# Tuning a minibinder against an FdtA/QdtA cupin domain

The binder covers a strand edge and a neighboring hydrophobic patch on an FdtA/QdtA family cupin domain-containing protein from Sphingobacteriaceae. This 88-residue minibinder lays its first strand along that edge and its second helix over the patch. All structures and outcomes here come from computation, and none has been checked by experiment.

Target sequence: MAYIIELDQHADRRGVLTAIDNVLPFDIKRIYYIQDVGDAENRGGHRHFESIEAVVCLNGSLIAHVVSPKEDKEYQLSGSYQCLVLLPGDWHEFYSFSPNAILIGLSSTNYDKTDYATEPLTAMAE

Starting binder: GRSRRERLSMDDETFTERARELIEEAVRHGQEITIDFDENEDGSARIKFIVEDPDDEEPDEYEITDVDPSDVSEFLNLLIAALLRRAR

Folding the sequences together gives this model.
């Protein structure tokens, strides 16, 4: 469900976001950032009903934990050239931020409280 | 037309520099920014900055109208640059 896009190393010279925008499967409607996260803190902890998101670790490192009916996987984001795409239904949580870590999030929709669900979808409902 | 939230009114064409200053100050102060993009019927963009301050119960909203959609990536890169400068 979730997947990594490898970004062009020239992003710094032509703008990181221009490189990201050229490869995203959606038009960007919302941007947010996460920084100054304590070593015991988690961020996220939700999935979206409609939004597609992309996240990039601009500096430092962090772990993105993704849970969906088809996977339960941790992604190590430690390079500014990896873009993690999160699809609707991909529950995600971010943790283990290094002290200087910066995560930027890009969304296909404007902010909407009703687009959030706090529990992951369980695998293979039977 | 002008929005009632035109506190970002600029007297010259250095709009990009003013937007950079706003983003850099919000990032420096640890304020949360949500940047929403809407498109008008004529293809121009409207950009809304929502800046939340934990000591203020109402968020400050700044709106810029009649933005060329090609300038959206430039705003986002300014945010990235500000975040990277703070991390150094």
């Amino acid at each position: 469900m979730a997947y990594i896009i490898e970004l062009d190393q020239h992003a710094d010279r032509r703008g990181v976001l221009t490189a990201i925008d050229n490869v995203l499967p959606f038009d960007i409607k919302r941007i947010y950032y996460i920084q100054d996260v304590g070593d015991a803190e988690n961020r996220g902890g939700h999935r979206h009903f409609e939004s597609i998101e992309a996240v990039v670790c601009l500096n430092g490192s962090l772990i993105a934990h993704v849970v969906s009916p088809k996977e339960d996987k941790e992604y190590q984001l430690s390079g500014s050239y990896q873009c993690l795409v999160l699809l609707p239904g991909d529950w995600h949580e971010f943790y283990s931020f290094s002290p200087n870590a910066i995560l930027i999030g890009l969304s296909s929709t404007n902010y909407d409280k009703t687009d959030y669900a706090t529990e992951p979808l369980t695998a293979m409902a039977e | 037309g002008r929005s009632r939230r035109e506190r970002l009114s600029m007297d010259d064409e250095t709009f990009t520099e003013r937007a950079r200053e706003l983003i850099e100050e919000a990032v420096r102060h640890g304020q949360e920014i949500t940047i929403d993009f809407d498109e008008n019927e004529d293809g121009s963009a409207r950009i809304k900055f929502i800046v939340e301050d934990p000591d203020d119960e109402e968020p400050d909203e700044y709106e810029i109208t009649d933005v060329d959609p090609s300038d959206v990536s430039e705003f986002l890169n300014l945010l990235i640059a500000a975040l990277l400068r703070r991390a150094r």

Each design adds substitutions to the running best, initially the starting binder, and is compared with it.

## Design 1

Binder E32, in the first strand, only grazes target Y33, while L83, in the second helix, rests against target Y33 and I102. What does E32→D/L83→F do?

The calculation strongly disfavors it and finds no reliable placement for the binder. A phenyl ring may be too bulky for this spot, but the two substitutions cannot be separated here.

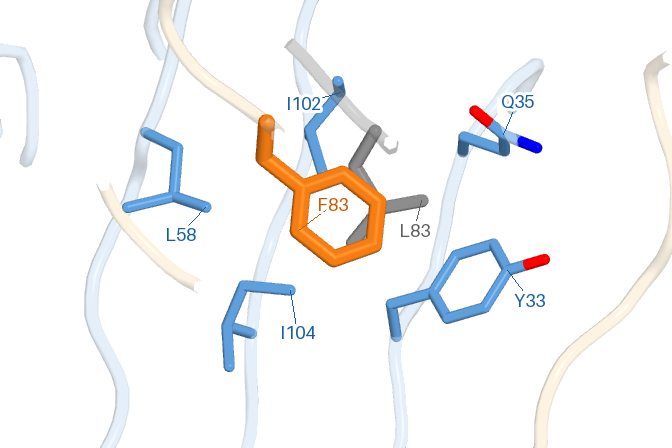
L83→F beside target Y33, I102 and I104, with the old side chain gray, the new one orange and target residues blue. These views use one predicted model apiece and draw its polar contacts as dashes; the description keeps to bonds found in a majority of the models.

## Design 2

How does L83→E fare, putting a charge where the binder's leucine meets target Y33 and I102?

The predicted loss is large. No dependable complex emerges, probably because burying a carboxylate against nonpolar side chains costs it water without supplying a partner.

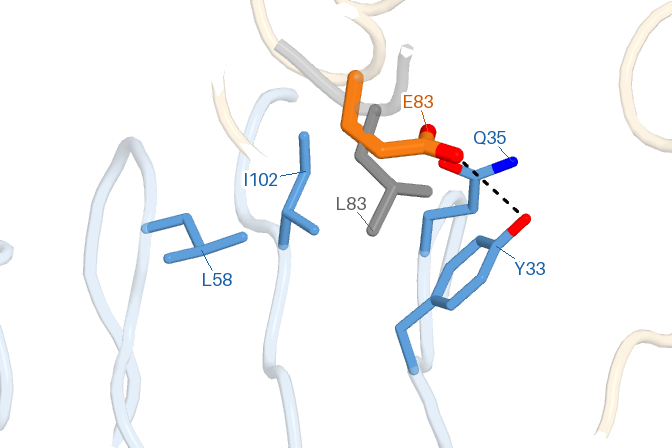
L83→E with target Y33, Q35, L58 and I102.

## Design 3

Binder V27, in the first helix, leans on target Y33, and Q31, in the following loop, makes a backbone hydrogen bond with that tyrosine. What follows from V27→L/Q31→R?

This design is predicted to bind better and becomes the running best. L27 still touches Y33. R31 pairs backbones with target Q35, lies against D36 and bonds to its backbone, and forms a salt bridge with E41, although it nears the like-charged R43. Binder E32 now contacts target I34, and binder I33 pairs backbones with Y33. Longer strand pairing plausibly explains the gain, which belongs to the substitutions jointly.

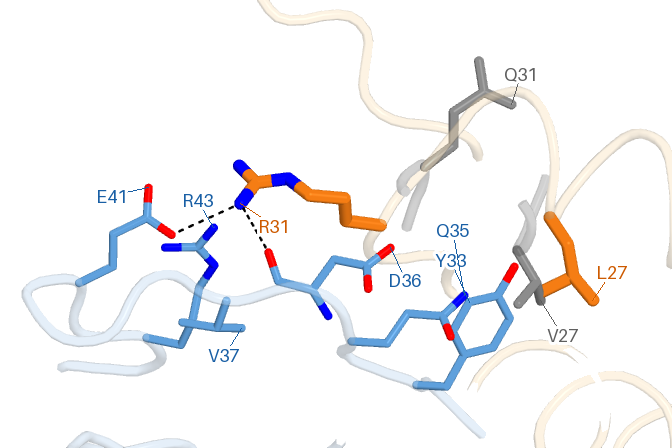
V27→L/Q31→R near target Y33, Q35, D36, E41 and R43, with the old binder overlaid on the new pose.

## Design 4

Binder I35, in the first strand, pairs its backbone with target I31. What is the effect of removing a carbon with I35→V?

The predicted effect is negative. The backbone pairing survives, but binder E32 leaves target I34, and binder D36 loses a hydrogen bond to the backbone of target Y111. The smaller side chain may let the strand settle differently.

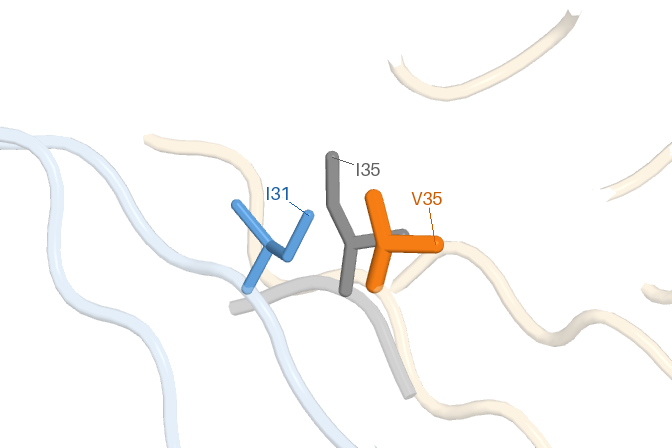
I35→V beside target I31.

## Design 5

Binder E32 now lies against target I34 and forms a salt bridge with R43. How does shortening it with E32→D turn out?

The prediction hardly changes, so the running best stays. D32 gives up those contacts and merely brushes target Y33. Binder R31 trades its bonds to target Q35 and D36 for one to Y33, while binder I80 gains target L58. The salt bridge therefore seems dispensable. This also casts suspicion on L83→F in design 1, though the background differs.

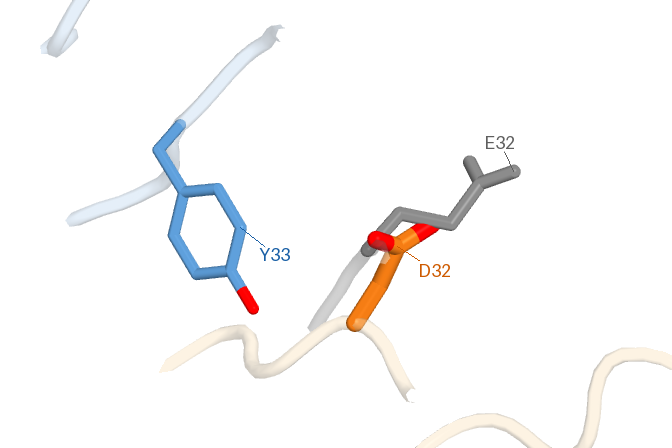
E32→D near target Y33, with the old binder overlaid on the new pose.

## Design 6

What about E32→A, which removes the acid that reaches target I34 and R43?

A large predicted loss results, and the binder can no longer be placed with confidence. Since aspartate is tolerated, negative charge near this arginine may matter more than a particular bridge. Alanine's weak preference for strands could also contribute.

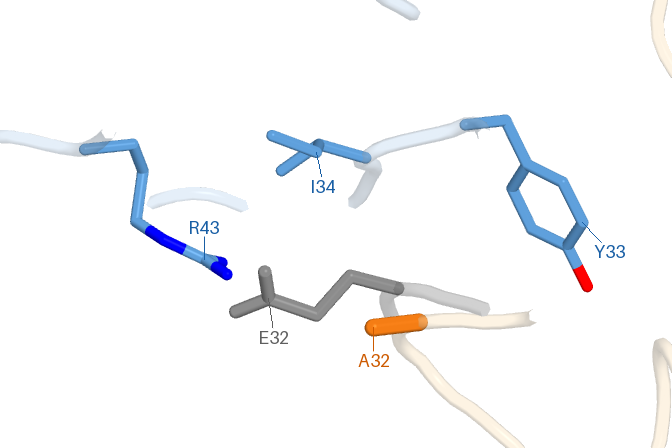
E32→A with target Y33, I34 and R43.

## Design 7

Binder I33 meets target Y33 through both backbone and side chain, and L84, in the second helix, touches target R13. What comes of I33→F/L84→F?

The pair is disfavored by the calculation. F84 reaches target L7, V16, L58 and Y81, and binder G30 gains a backbone bond to target Q35. However, F33 touches Y33 without pairing backbones, binder R31 loses target E41, and binder D36 loses target R30 and Y111. A disturbed strand may outweigh the added hydrophobic contact, though neither substitution is tested alone.

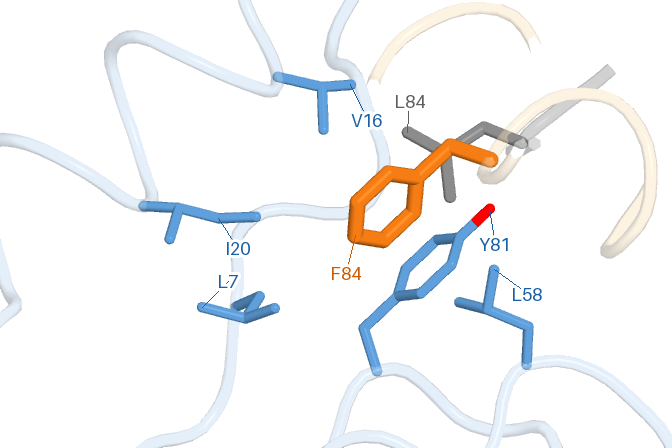
L84→F among target L7, V16, L58 and Y81, with the old binder overlaid on the new pose.

## Design 8

I33→G removes the binder side chain that presses on target Y33 beside their backbone pairing. Which way does the prediction move?

It shows a gain, making this the running best. G33 keeps the pairing, binder I35 now rests on target I31 and Y33, and binder F49, in the second strand, also reaches Y33. Binder R31 loses its bridge to target E41 and its bond to D36, but also moves clear of R43. Glycine usually weakens strands, yet here it probably makes room for the tyrosine to settle into the binder.

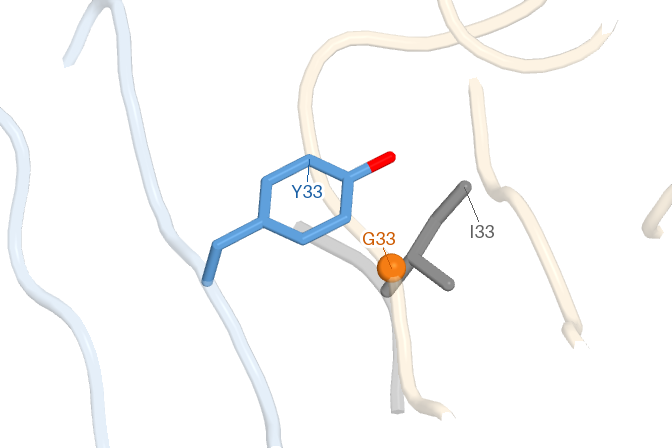
I33→G beside target Y33.

## Design 9

Binder G30, in the loop before the first strand, is only faintly in touch with target Y33 and Q35. Does G30→S make a difference?

The predicted effect is neutral, and the substitution is not kept. S30 just skims Y33. Binder I80 gains target L17, while binder N77 loses its bond to the L17 backbone and L84 leaves target L58. This peripheral position apparently has room for a small side chain.

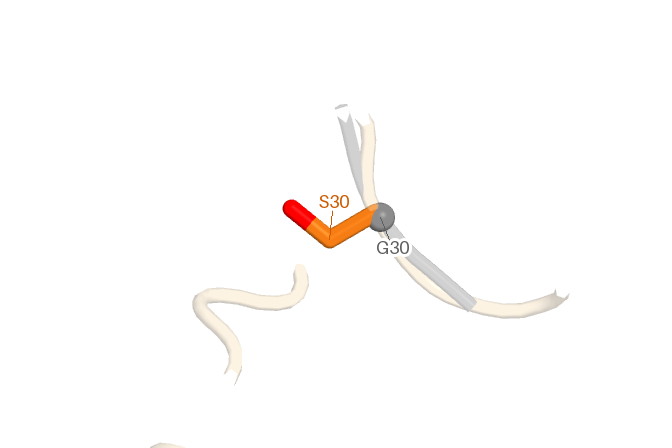
G30→S, with no target residue near enough to be drawn.

## Design 10

Binder L76, in the second helix, sits against target L17 and I31. What happens with the polar substitution L76→Q?

The calculation favors it, and it joins the running best. Q76 keeps I31 but releases L17. Binder I80 picks up target L17 and I104, and A87 reaches target N59, while binder N77 loses its bond to L17 and L79 leaves target Y33. The helix may seat better, although these exchanges do not clearly explain the gain.

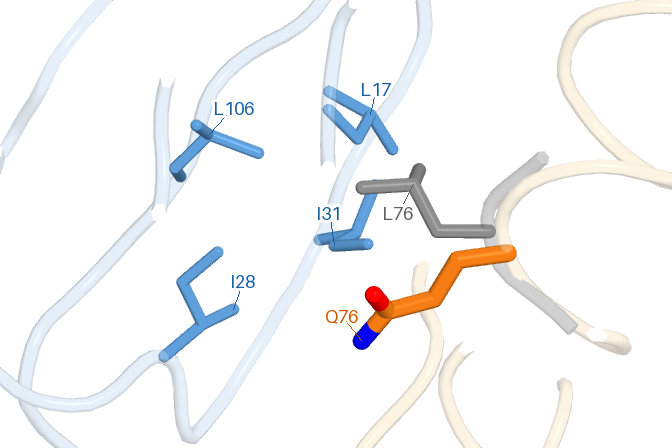
L76→Q with target L17, I28, I31 and L106.

## Design 11

Binder A81, in the second helix, has no lasting contact with the target. What does A81→E bring?

Predicted binding stays level, so alanine remains. E81 touches target R14 without forming a salt bridge. Opposite charges at an exposed rim are probably screened by water and add little.

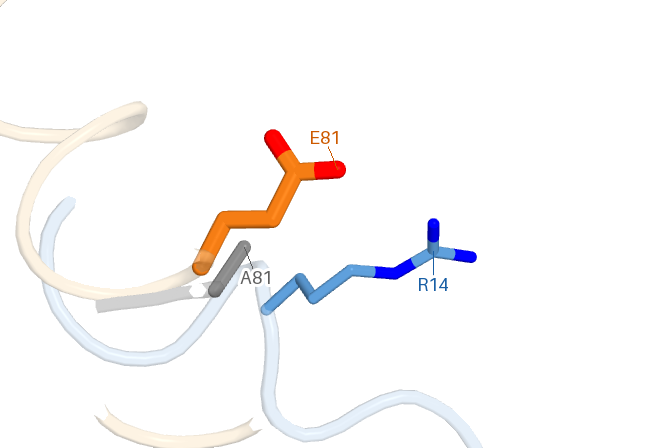
A81→E beside target R14.

## Design 12

Binder A26, in the first helix, makes no steady target contact. F37, in the first strand, pairs backbones with target K29 and rests on K29 and I31. How does A26→S/F37→I compare?

It is predicted to bind worse. S26 stays off the target. I37 keeps the pairing and adds a backbone bond to target N110, and binder L79 regains target Y33, but the ring's contacts with K29 and I31 disappear. That missing cover is the likelier cause, though serine could also weaken the helix.

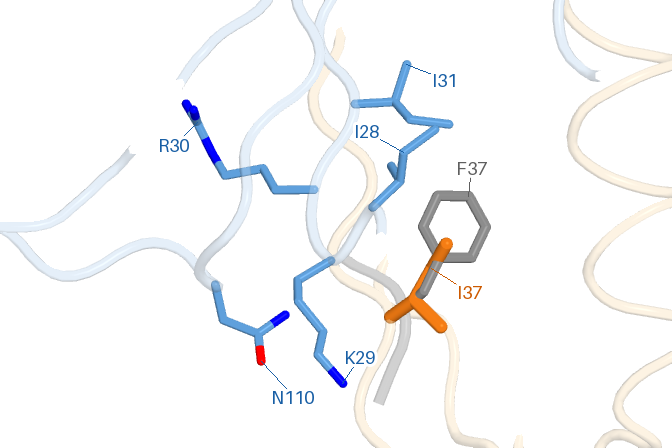
F37→I with target K29, R30, I31 and N110.

## Design 13

With glycine at binder position 33, I35 pairs with target I31 and leans on Y33. What does I35→V do in this setting?

This time the calculation shows no clear difference, and isoleucine stays. V35 keeps the pairing but loses Y33. The losses elsewhere in design 4 do not recur, suggesting that valine's cost depends on the surrounding residues.

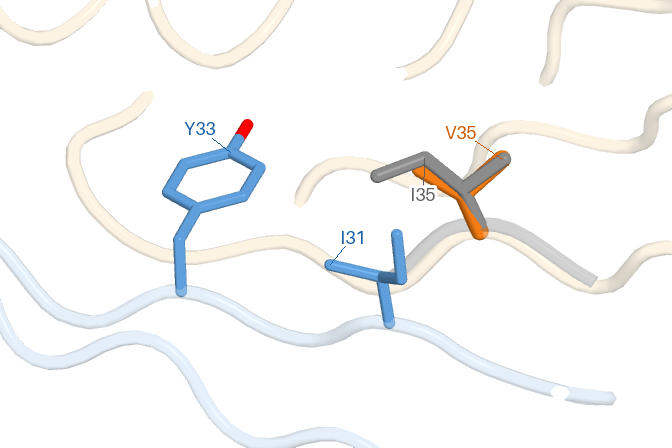
I35→V with target I31 and Y33.

## Design 14

Binder L27 lies against target Y33. What results from restoring the original residue with L27→V?

Neither a gain nor a loss is predicted, and leucine is retained. V27 still touches Y33, and both it and binder G30 make backbone bonds with target Q35. Binder L79 regains Y33, and binder R86 forms a salt bridge with target D36. Either aliphatic residue seems adequate, hinting that Q31→R mattered more in design 3.

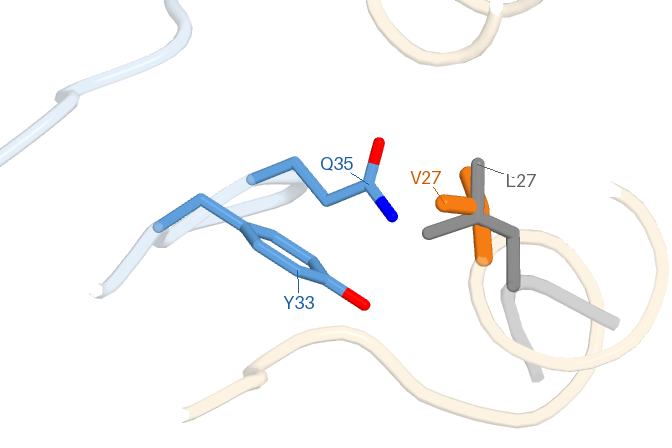
L27→V with target Y33 and Q35.

## Design 15

Binder R31 pairs backbones with target Q35 and lies along Q35 and D36. How does the shorter, uncharged R31→N do?

The two are about even in the calculation, so arginine stays. N31 makes the same contacts, which suggests that backbone placement now matters more here than positive charge.

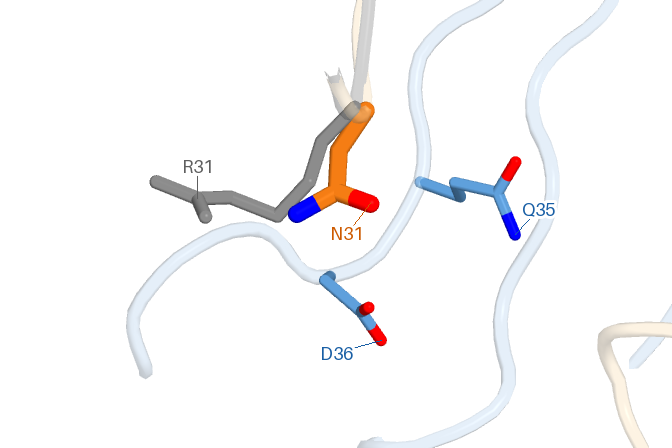
R31→N with target Q35 and D36.

## Design 16

Binder L27 touches target Y33, while N77, in the second helix, scarcely meets target R14 and T18. What is the outcome of L27→V/N77→Q?

Predicted binding is essentially unchanged, and neither substitution is kept. Q77 hydrogen-bonds to T18, V27 only grazes Y33 and Q35, and binder G30, L79 and R86 gain the same contacts as in design 14. The new bond at the rim may simply replace one to water.

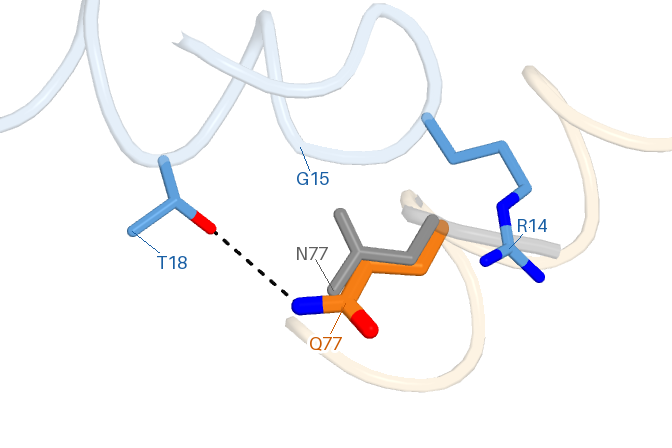
N77→Q with target R14, G15 and T18.

## The overall best

Design 10 is the overall best, carrying V27→L/Q31→R/I33→G/L76→Q. It is predicted to bind far better than the starting binder, with a confidently modelled interface.

Final binder: GRSRRERLSMDDETFTERARELIEEALRHGREGTIDFDENEDGSARIKFIVEDPDDEEPDEYEITDVDPSDVSEFQNLLIAALLRRAR

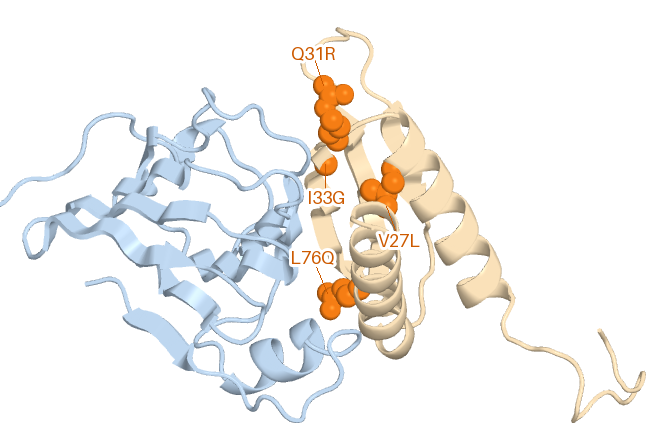
The final complex, with the target pale blue, the binder pale orange and the side chains that differ from the start as orange spheres.

## What this target wants

The predictions favor a continuous strand edge, with binder positions 31, 33, 35 and 37 pairing backbones with target Q35, Y33, I31 and K29. Target Y33 is the hub. Glycine at binder position 33 appears to give it room, while L27, I35, F49 and L83 surround it with nonpolar side chains.

Along the binder's strand, the calculations favor an acid at 32, near target R43, and probably an aromatic ring at 37, over target K29 and I31. Isoleucine is the safer choice at 35. Position 31 accepts arginine or asparagine, and 27 accepts leucine or valine.

On the binder's second helix, the favored arrangement has glutamine at 76, hydrophobic I80 against target L17, L58 and I104, and leucine at 83. Extra polar contacts from 77 or 81 bring no predicted benefit. The predictions argue most clearly against glutamate at 83 and alanine at 32. Phenylalanine at 33, 83 or 84 also deserves caution, although each appears only alongside another substitution.